Researcher: The target is an HP0268 domain-containing protein from an unclassified Helicobacter.

Target sequence: MDLKLAKMDLKQDCKISSLADILKIANEHKRGKIFYLDKDNSEKDLKKAISTFTSKGKTCFLREIKYGLDEKDYIYELHLL

Starting antibody Fv, with heavy (HC) and light (LC) chains each numbered sequentially: VH: EVQLVESGGGLVQPGGSLRLSCAASEFTYRRIEMSWVRQAPGKGLEWVSVINFIGSTAYADSVKGRFTISRDSSKNTLYLQMNSLRAEDTAVYYCAREPFPIDFAYWGQGTLVTVSS VL: DIQMTQPPSPLFASVGDRVTITCRASQSILHFLAWYQQKPGKAPKLLIYKASNKLSGVPSRFSGSGSETEFTLTISSLQPDDFATYYCQQQWNPPFTFGQGTKVEIK

Predicted complex (target, then binder):
């Protein structure tokens, strides 16, 4: 499955990364790695991604980060170590 | 401004159970990350549990398998179900909203749990 | 679990002193560190999050710095209101452990 990465520019389409590519990058960073994910990733997909990372031996934590007052002004912060 | 009010503390025998509640005075986010933190008399702060925005939970090793954090978004209430209580669980229990959104961290006043024969 | 270590209590100081409280993590927590102030009989009060970001309403004499494993809370000129216990907490990954606290007492 794939996850949408957070946009650098609101006018751009989201970049997409497979769980395998995320794991590859995380494995290259022994002190841990942060991934920023777009709000348009479904809750079901996020839970499945966490389960997959955990099954591969990663400790992970997912947070919602508000960057504005609008209910739509958020992204996700994924911590992998 | 959000106020958090804990309740449900009291005196309980070892092996007993209690359910703590944390009511918020106003919520705009049903998905807010929330934690329980405890402090034994005369001791430091100990993190107990968190529930994140999608309902994922984590626990301190000292309480795993005995305590359960949950949330009722329709009632703006956080819960901590505490089973198989031990004397070492005696503490003031705080509910806390983590520093998200960034400019505010809210703590309740605490509720005392005493586990004693 | 990530262990957080603070200097032994108490730390004795006088009004007007520059006070520095350190916090060390057993492994990297990047910048995910919070500082709390607690006075007897009160709930903790968040001062600083993400190592250096002061919460609104926190006096300008408080500052935080550091990253990875070494962090510092600094009070540039200690005031009478600042005699309290200070806790660091890592917020990188659960369990979100606290340091044991550093009590600042009048000399």
């Amino acid at each position: 499955m794939d996850l949408k990465l957070a946009k650098m520019d609101l006018k751009q389409d989201c970049k997409i990364s497979s769980l395998a590519d995320i794991l590859k990058i995380a494995n290259e960073h022994k002190r841990g790695k942060i991934f920023y994910l777009d709000k348009d990733n479904s809750e079901k997909d996020l839970k499945k991604a966490i389960s997959t990372f955990t099954s591969k031996g990663k400790t992970c934590f997912l947070r919602e980060i508000k960057y504005g007052l609008d209910e739509k002004d958020y992204i996700y912060e994924l911590h992998l170590l | 401004e959000v106020q958090l009010v804990e309740s449900g503390g009291g005196l309980v025998q070892p092996g007993g159970s209690l359910r703590l509640s944390c009511a918020a005075s106003e919520f705009t986010y049903r998905r807010i990350e929330m934690s329980w933190v405890r402090q034994a008399p005369g001791k430091g702060l100990e993190w107990v549990s968190v529930i994140n925005f999608i309902g994922s939970t984590a626990y301190a090793d000292s309480v795993k398998g005995r305590f359960t954090i949950s949330r009722d978004s329709s009632k703006n209430t956080l819960y901590l179900q505490m089973n198989s209580l031990r004397a070492e669980d005696t503490a003031v229990y705080y509910c806390a909203r983590e520093p998200f959104p960034i400019d505010f961290a809210y703590w309740g006043q605490g509720t005392l749990v005493t586990v004693s024969s | 679990d990530i262990q957080m270590t603070q200097p032994p209590s108490p730390l004795f100081a006088s009004v007007g002193d520059r006070v520095t409280i350190t916090c060390r993590a057993s492994q990297s927590i990047l910048h995910f560190l919070a500082w709390y102030q607690q006075k007897p009989g009160k709930a903790p009060k968040l001062l600083i999050y993400k190592a250096s970001n002061k919460l609104s309403g926190v006096p300008s004499r408080f500052s935080g710095s550091g990253s990875e494993t070494e962090f510092t809370l600094t009070i540039s000129s200690l005031q009478p209101d600042d005699f309290a216990t200070y806790y660091c907490q890592q917020q990188w990954n659960p369990p979100f452990t606290f340091g044991q606290g550093t009590k600042v007492e009048i000399k």

Modeller: All structures and binding effects here are computed, not measured.

Researcher: What do HC R31H and E33K do? HC R31 forms a salt bridge with target E64 and a hydrogen bond with Y76, while HC E33 lies against target F61 and pairs with R63.

Modeller: Computed binding drops sharply, so the starting design remains the parent. The histidine hydrogen-bonds to target E64, but both original salt bridges go. The lysine puts positive charge beside target R63, which probably repels it.

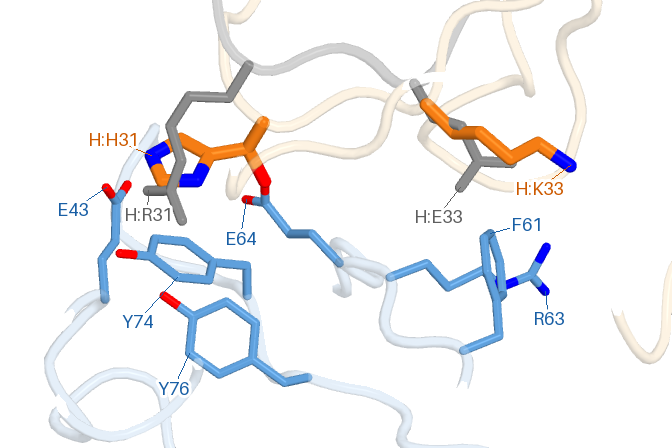
HC R31H and E33K near target F61, R63, E64 and Y76, with old side chains gray, new ones orange and target residues blue. Here and below, any dashes link polar atoms that lie close in one sampled model; the text counts only contacts that most of the models share.

Researcher: What about LC S28N and L30K? The serine touches target R31, and the leucine touches target I34.

Modeller: The modelled interaction gets stronger, and this design becomes the parent. The asparagine still touches target R31, while the lysine hydrogen-bonds to the backbone of target R31 and G32. Reaching that loop's carbonyls may be worth more than the hydrophobic contact, though the mutations share the credit.

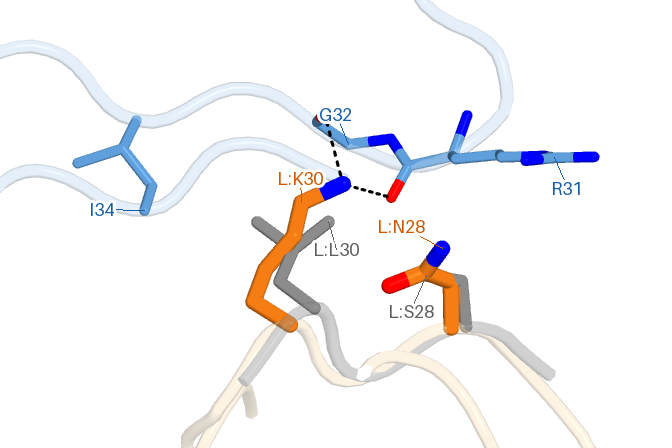
LC S28N and L30K with target R31, G32 and I34.

Researcher: And HC F53L with LC P94L? The phenylalanine rests on target L62, R63, E64 and Y76, the proline on target F61.

Modeller: They are predicted to diminish binding greatly, and neither is kept. No reliable bound arrangement emerges, so there are no new contacts to explain it.

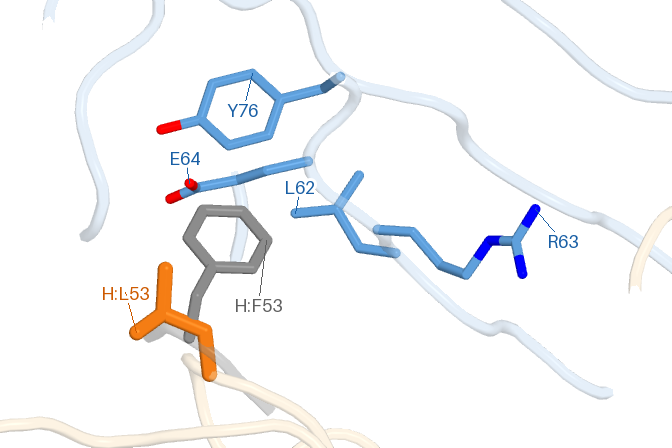
HC F53L with target L62, R63, E64 and Y76.

Researcher: HC F100 lies against target R63, and LC F32 against target I34, E77 and H79. Suppose they become HC F100W and LC F32M?

Modeller: Computed binding goes far down, and the parent stands. The tryptophan only grazes target E64, and the methionine retains just target H79. Both sites may depend on the size and flat shape of a phenyl ring.

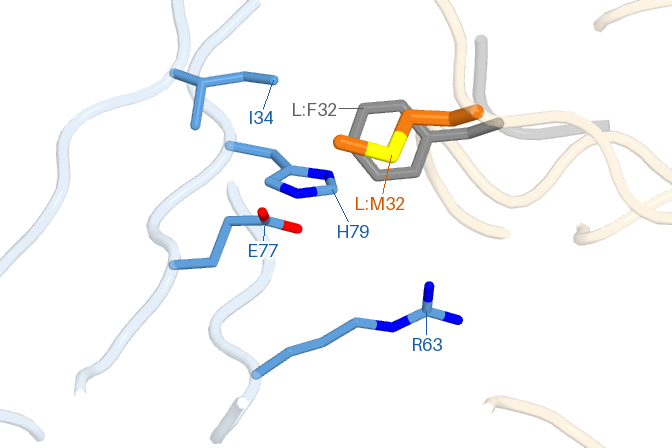
LC F32M with target I34, R63, E77 and H79.

Researcher: How about HC F100L and LC K30P, replacing the ring on target R63 and the lysine bonded to the target's R31–G32 backbone?

Modeller: The modelled interaction gets much weaker, so both are dropped. Leucine merely brushes target E64, and proline makes no lasting contact. Leucine lacks an aromatic face for the arginine and proline cannot donate hydrogen bonds, so both plausibly contribute.

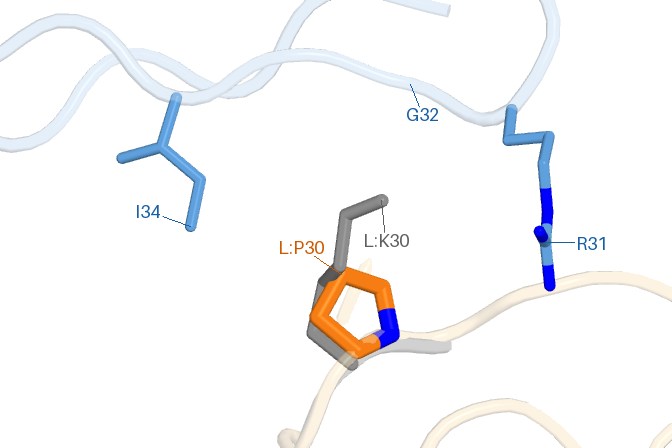
LC K30P with target R31, G32 and I34.

Researcher: Take LC Q27M and Q91W. LC Q27 skims target L81, and the backbone of LC Q91 hydrogen-bonds to target R63.

Modeller: Predicted binding falls steeply, and the parent is unchanged. The methionine settles against target L81 and the backbone bond survives, but HC P101 leaves target E64 and I65, and LC K30 loses its bond to target R31. The bulky tryptophan may displace neighbouring loops.

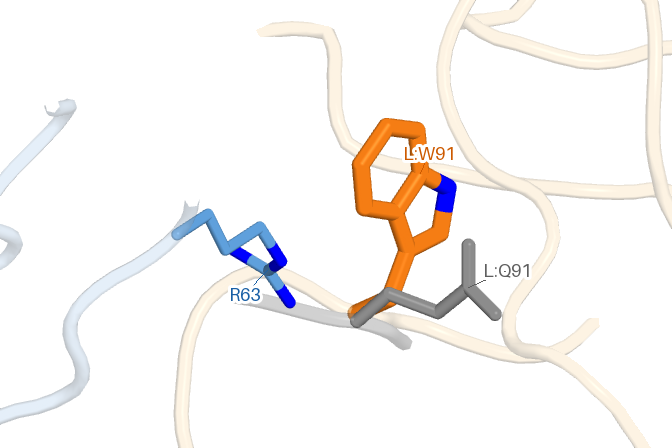
LC Q91W with target R63.

Researcher: What if HC F53M replaces the ring on target L62–E64 and Y76, while LC K30R replaces the lysine at target R31 and G32?

Modeller: Computed binding goes down a long way, and neither carries forward. Methionine touches the same residues, while arginine bonds only to the target G32 backbone. The target T59 backbone also loses its bond to LC N93. These changes seem modest for so large a drop.

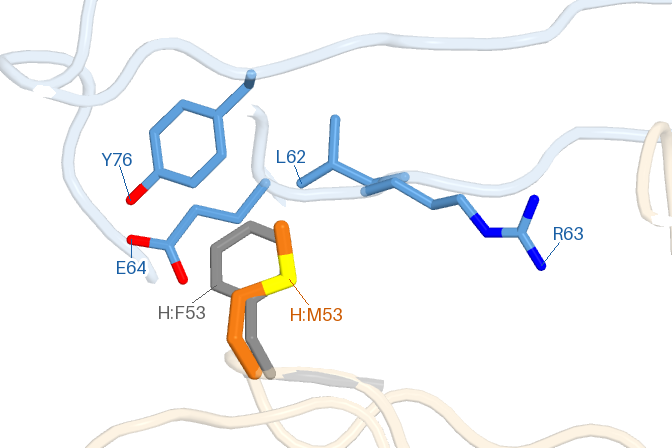
HC F53M with target L62, R63, E64 and Y76.

Researcher: And LC K30L with W92L? The lysine bonds to target R31 and G32. The tryptophan covers target G32, I34 and H79, with a backbone hydrogen bond to H79.

Modeller: The modelled interaction gets weaker, so the parent stays. LC L30 returns to target I34, giving up the loop bonds. LC L92 keeps the backbone bond and touches target H79 and L81, but leaves G32 and I34, probably because it is too small to span that surface.

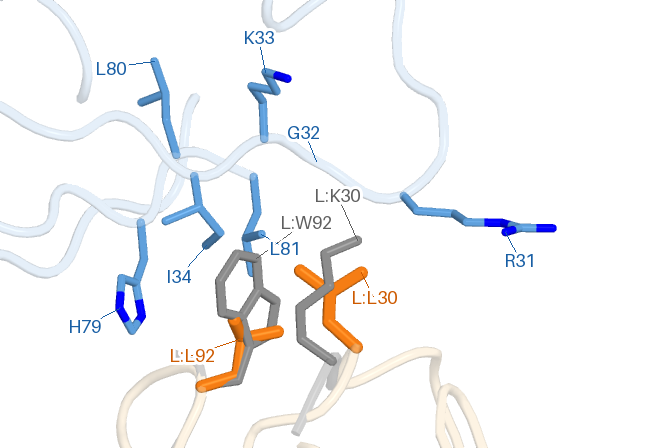
LC K30L and W92L with target R31, G32, I34, H79 and L81.

Researcher: What happens with HC F53I and P101T? The ring sits on target L62–E64 and Y76, the proline on target E64 and I65.

Modeller: The pair is predicted to diminish binding and is set aside. Isoleucine keeps the ring's partners, but threonine only grazes target E64, I65 and K66. Proline's rigidity may help hold this loop against the target strand.

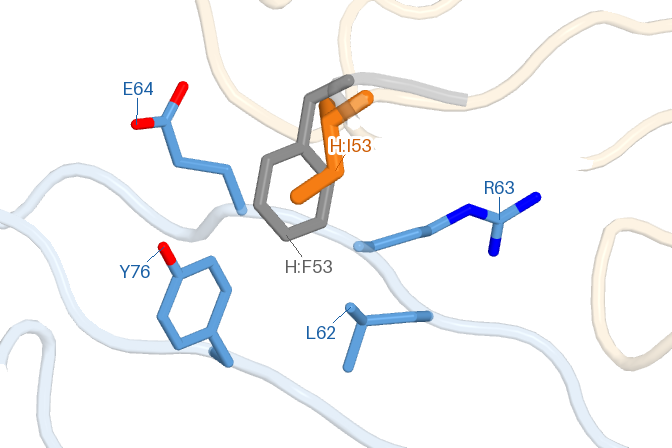
HC F53I with target L62, R63, E64 and Y76.

Researcher: Consider HC I54M and F100I. HC I54 touches target E43 and K47, with a backbone hydrogen bond to K47, and HC F100 rests on target R63.

Modeller: Computed binding falls heavily, leaving the parent in place. Methionine adds target L46 and L62 but loses the hydrogen bond, and HC I100 finds no stable partner. Target F61 also loses HC V50 and N52. Wider contact with the helix apparently cannot offset these losses.

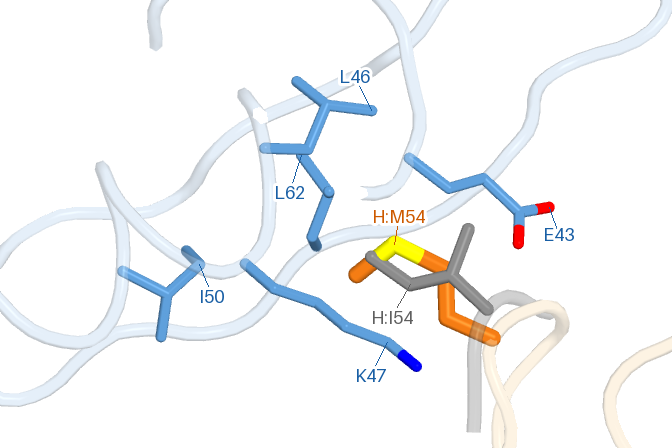
HC I54M with target E43, L46, K47 and L62.

Researcher: What of HC F53D and LC F96W, changing the rings on target L62–E64 and Y76, and on target F61, respectively?

Modeller: The modelled interaction is far weaker, and both are discarded. No dependable complex is predicted. Aspartate near target E64 could be repelled, and tryptophan could crowd F61, but these are guesses.

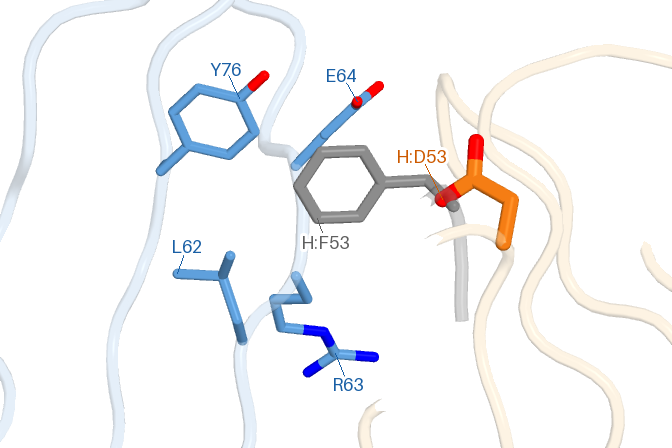
HC F53D with target L62, R63, E64 and Y76.

Researcher: HC V50 and LC P94 both touch target F61. How do HC V50W and LC P94V fare?

Modeller: Predicted binding goes down substantially, so the parent holds. Both still touch target F61, but the antibody shifts. HC N52 loses target F61 and its bond to the L62 backbone, bonding to C60 instead. There is probably too little room around F61 for the added bulk.

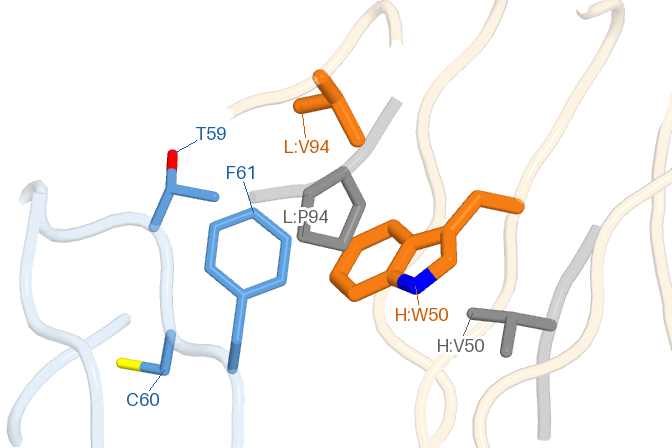
HC V50W and LC P94V with target T59, C60 and F61.

Researcher: And HC S56N with LC N28D? The serine lightly touches target K47 and I50, and the asparagine lies against target R31.

Modeller: They are predicted to boost binding, making this the new parent. The contacts stay the same and do not explain the gain. Aspartate's negative charge may suit target R31, though no new salt bridge appears and HC N56 could contribute.

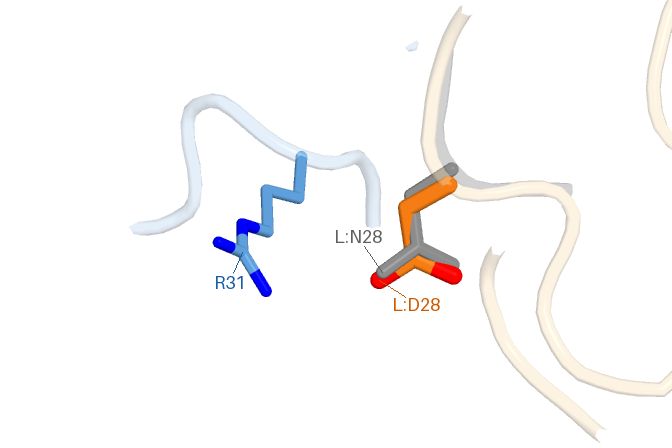
LC N28D with target R31.

Researcher: What about HC Y29I and I102W? The tyrosine hydrogen-bonds to target E64, and the isoleucine touches target K66.

Modeller: Computed binding is essentially unchanged, and the parent is retained. HC I29 has no consistent contact, while the tryptophan keeps target K66 and reaches E71. A loss and a gain may cancel, or neither position may matter much.

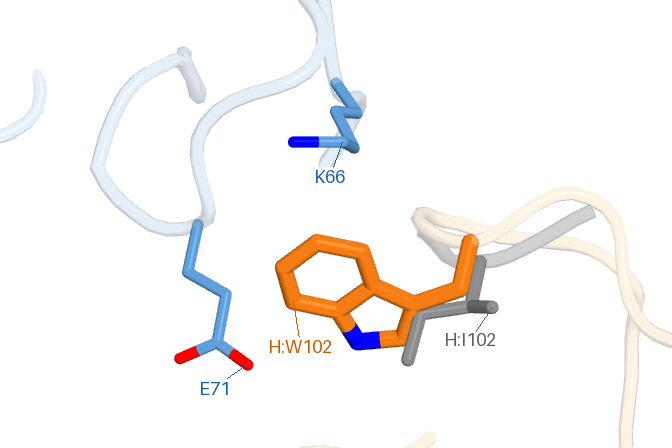
HC I102W with target K66 and E71.

Researcher: Suppose LC F32R replaces the ring on target I34, E77 and H79, and LC Q91D changes the residue whose backbone bonds to target R63?

Modeller: The modelled interaction gets much weaker, and neither is adopted. The arginine forms a salt bridge with target E77, and the aspartate with target R63. However, the arginine also sits near R63's like charge, the antibody moves, and HC F53 and F100 both leave R63. The new bridges probably cannot repay the lost aromatic packing.

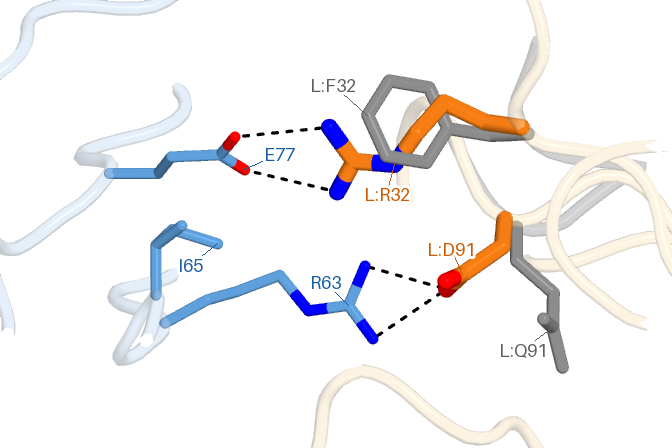
LC F32R and Q91D with target R63, I65 and E77, the old binder overlaid on the new pose.

Researcher: How do HC F100D and LC K30S do, replacing the ring on target R63 and the lysine bonded to target R31 and G32?

Modeller: Computed binding goes down sharply, and both are rejected. Despite its opposite charge, the aspartate does not pair with target R63 and touches K66 instead. The serine holds no contact, probably being too short to reach the loop.

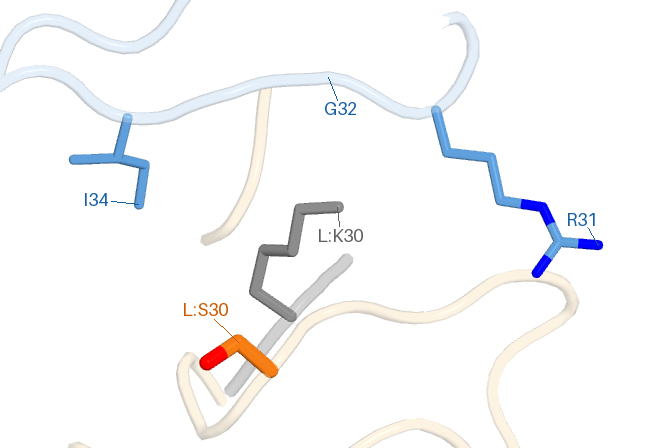
LC K30S with target R31, G32 and I34.

Researcher: Which design is best overall?

Modeller: The one carrying HC S56N, LC S28D and LC L30K, whose predicted binding is far stronger than the start's, with a confidently modelled interface.

Its sequence: VH: EVQLVESGGGLVQPGGSLRLSCAASEFTYRRIEMSWVRQAPGKGLEWVSVINFIGNTAYADSVKGRFTISRDSSKNTLYLQMNSLRAEDTAVYYCAREPFPIDFAYWGQGTLVTVSS VL: DIQMTQPPSPLFASVGDRVTITCRASQDIKHFLAWYQQKPGKAPKLLIYKASNKLSGVPSRFSGSGSETEFTLTISSLQPDDFATYYCQQQWNPPFTFGQGTKVEIK

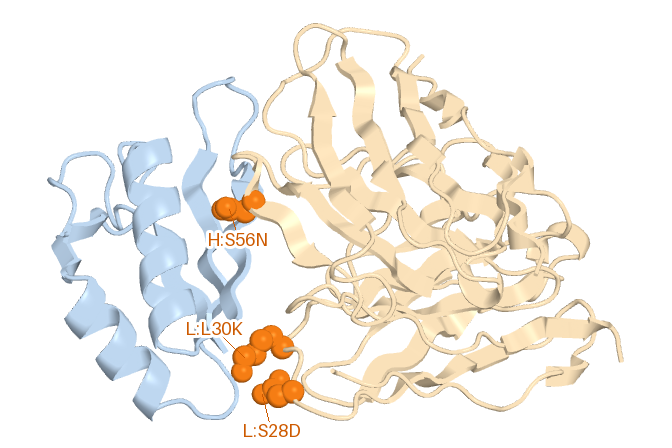
The final complex, with the target pale blue, the binder pale orange and side chains differing from the start as orange spheres.

Researcher: What does this target want from a binder?

Modeller: The predictions favor a close fit along the target's F61–E64 strand. HC V50, HC N52, LC P94 and LC F96 surround F61, while HC E33 and R31 supply opposite charges for target R63 and E64. Phenylalanine is favored at HC 53 and 100, and proline at HC 101. LC F32 and W92 provide aromatic cover for target I34 and H79.

The predicted gains come from polar mutations at the edges: lysine at LC 30 for the target's R31–G32 backbone, aspartate at LC 28 beside target R31, and perhaps asparagine at HC 56. Mutations always come in pairs, so these individual preferences are inferences. The predictions argue against extra bulk around target F61, positive charge beside target R63, and trading the central aromatic rings for aliphatic or charged side chains.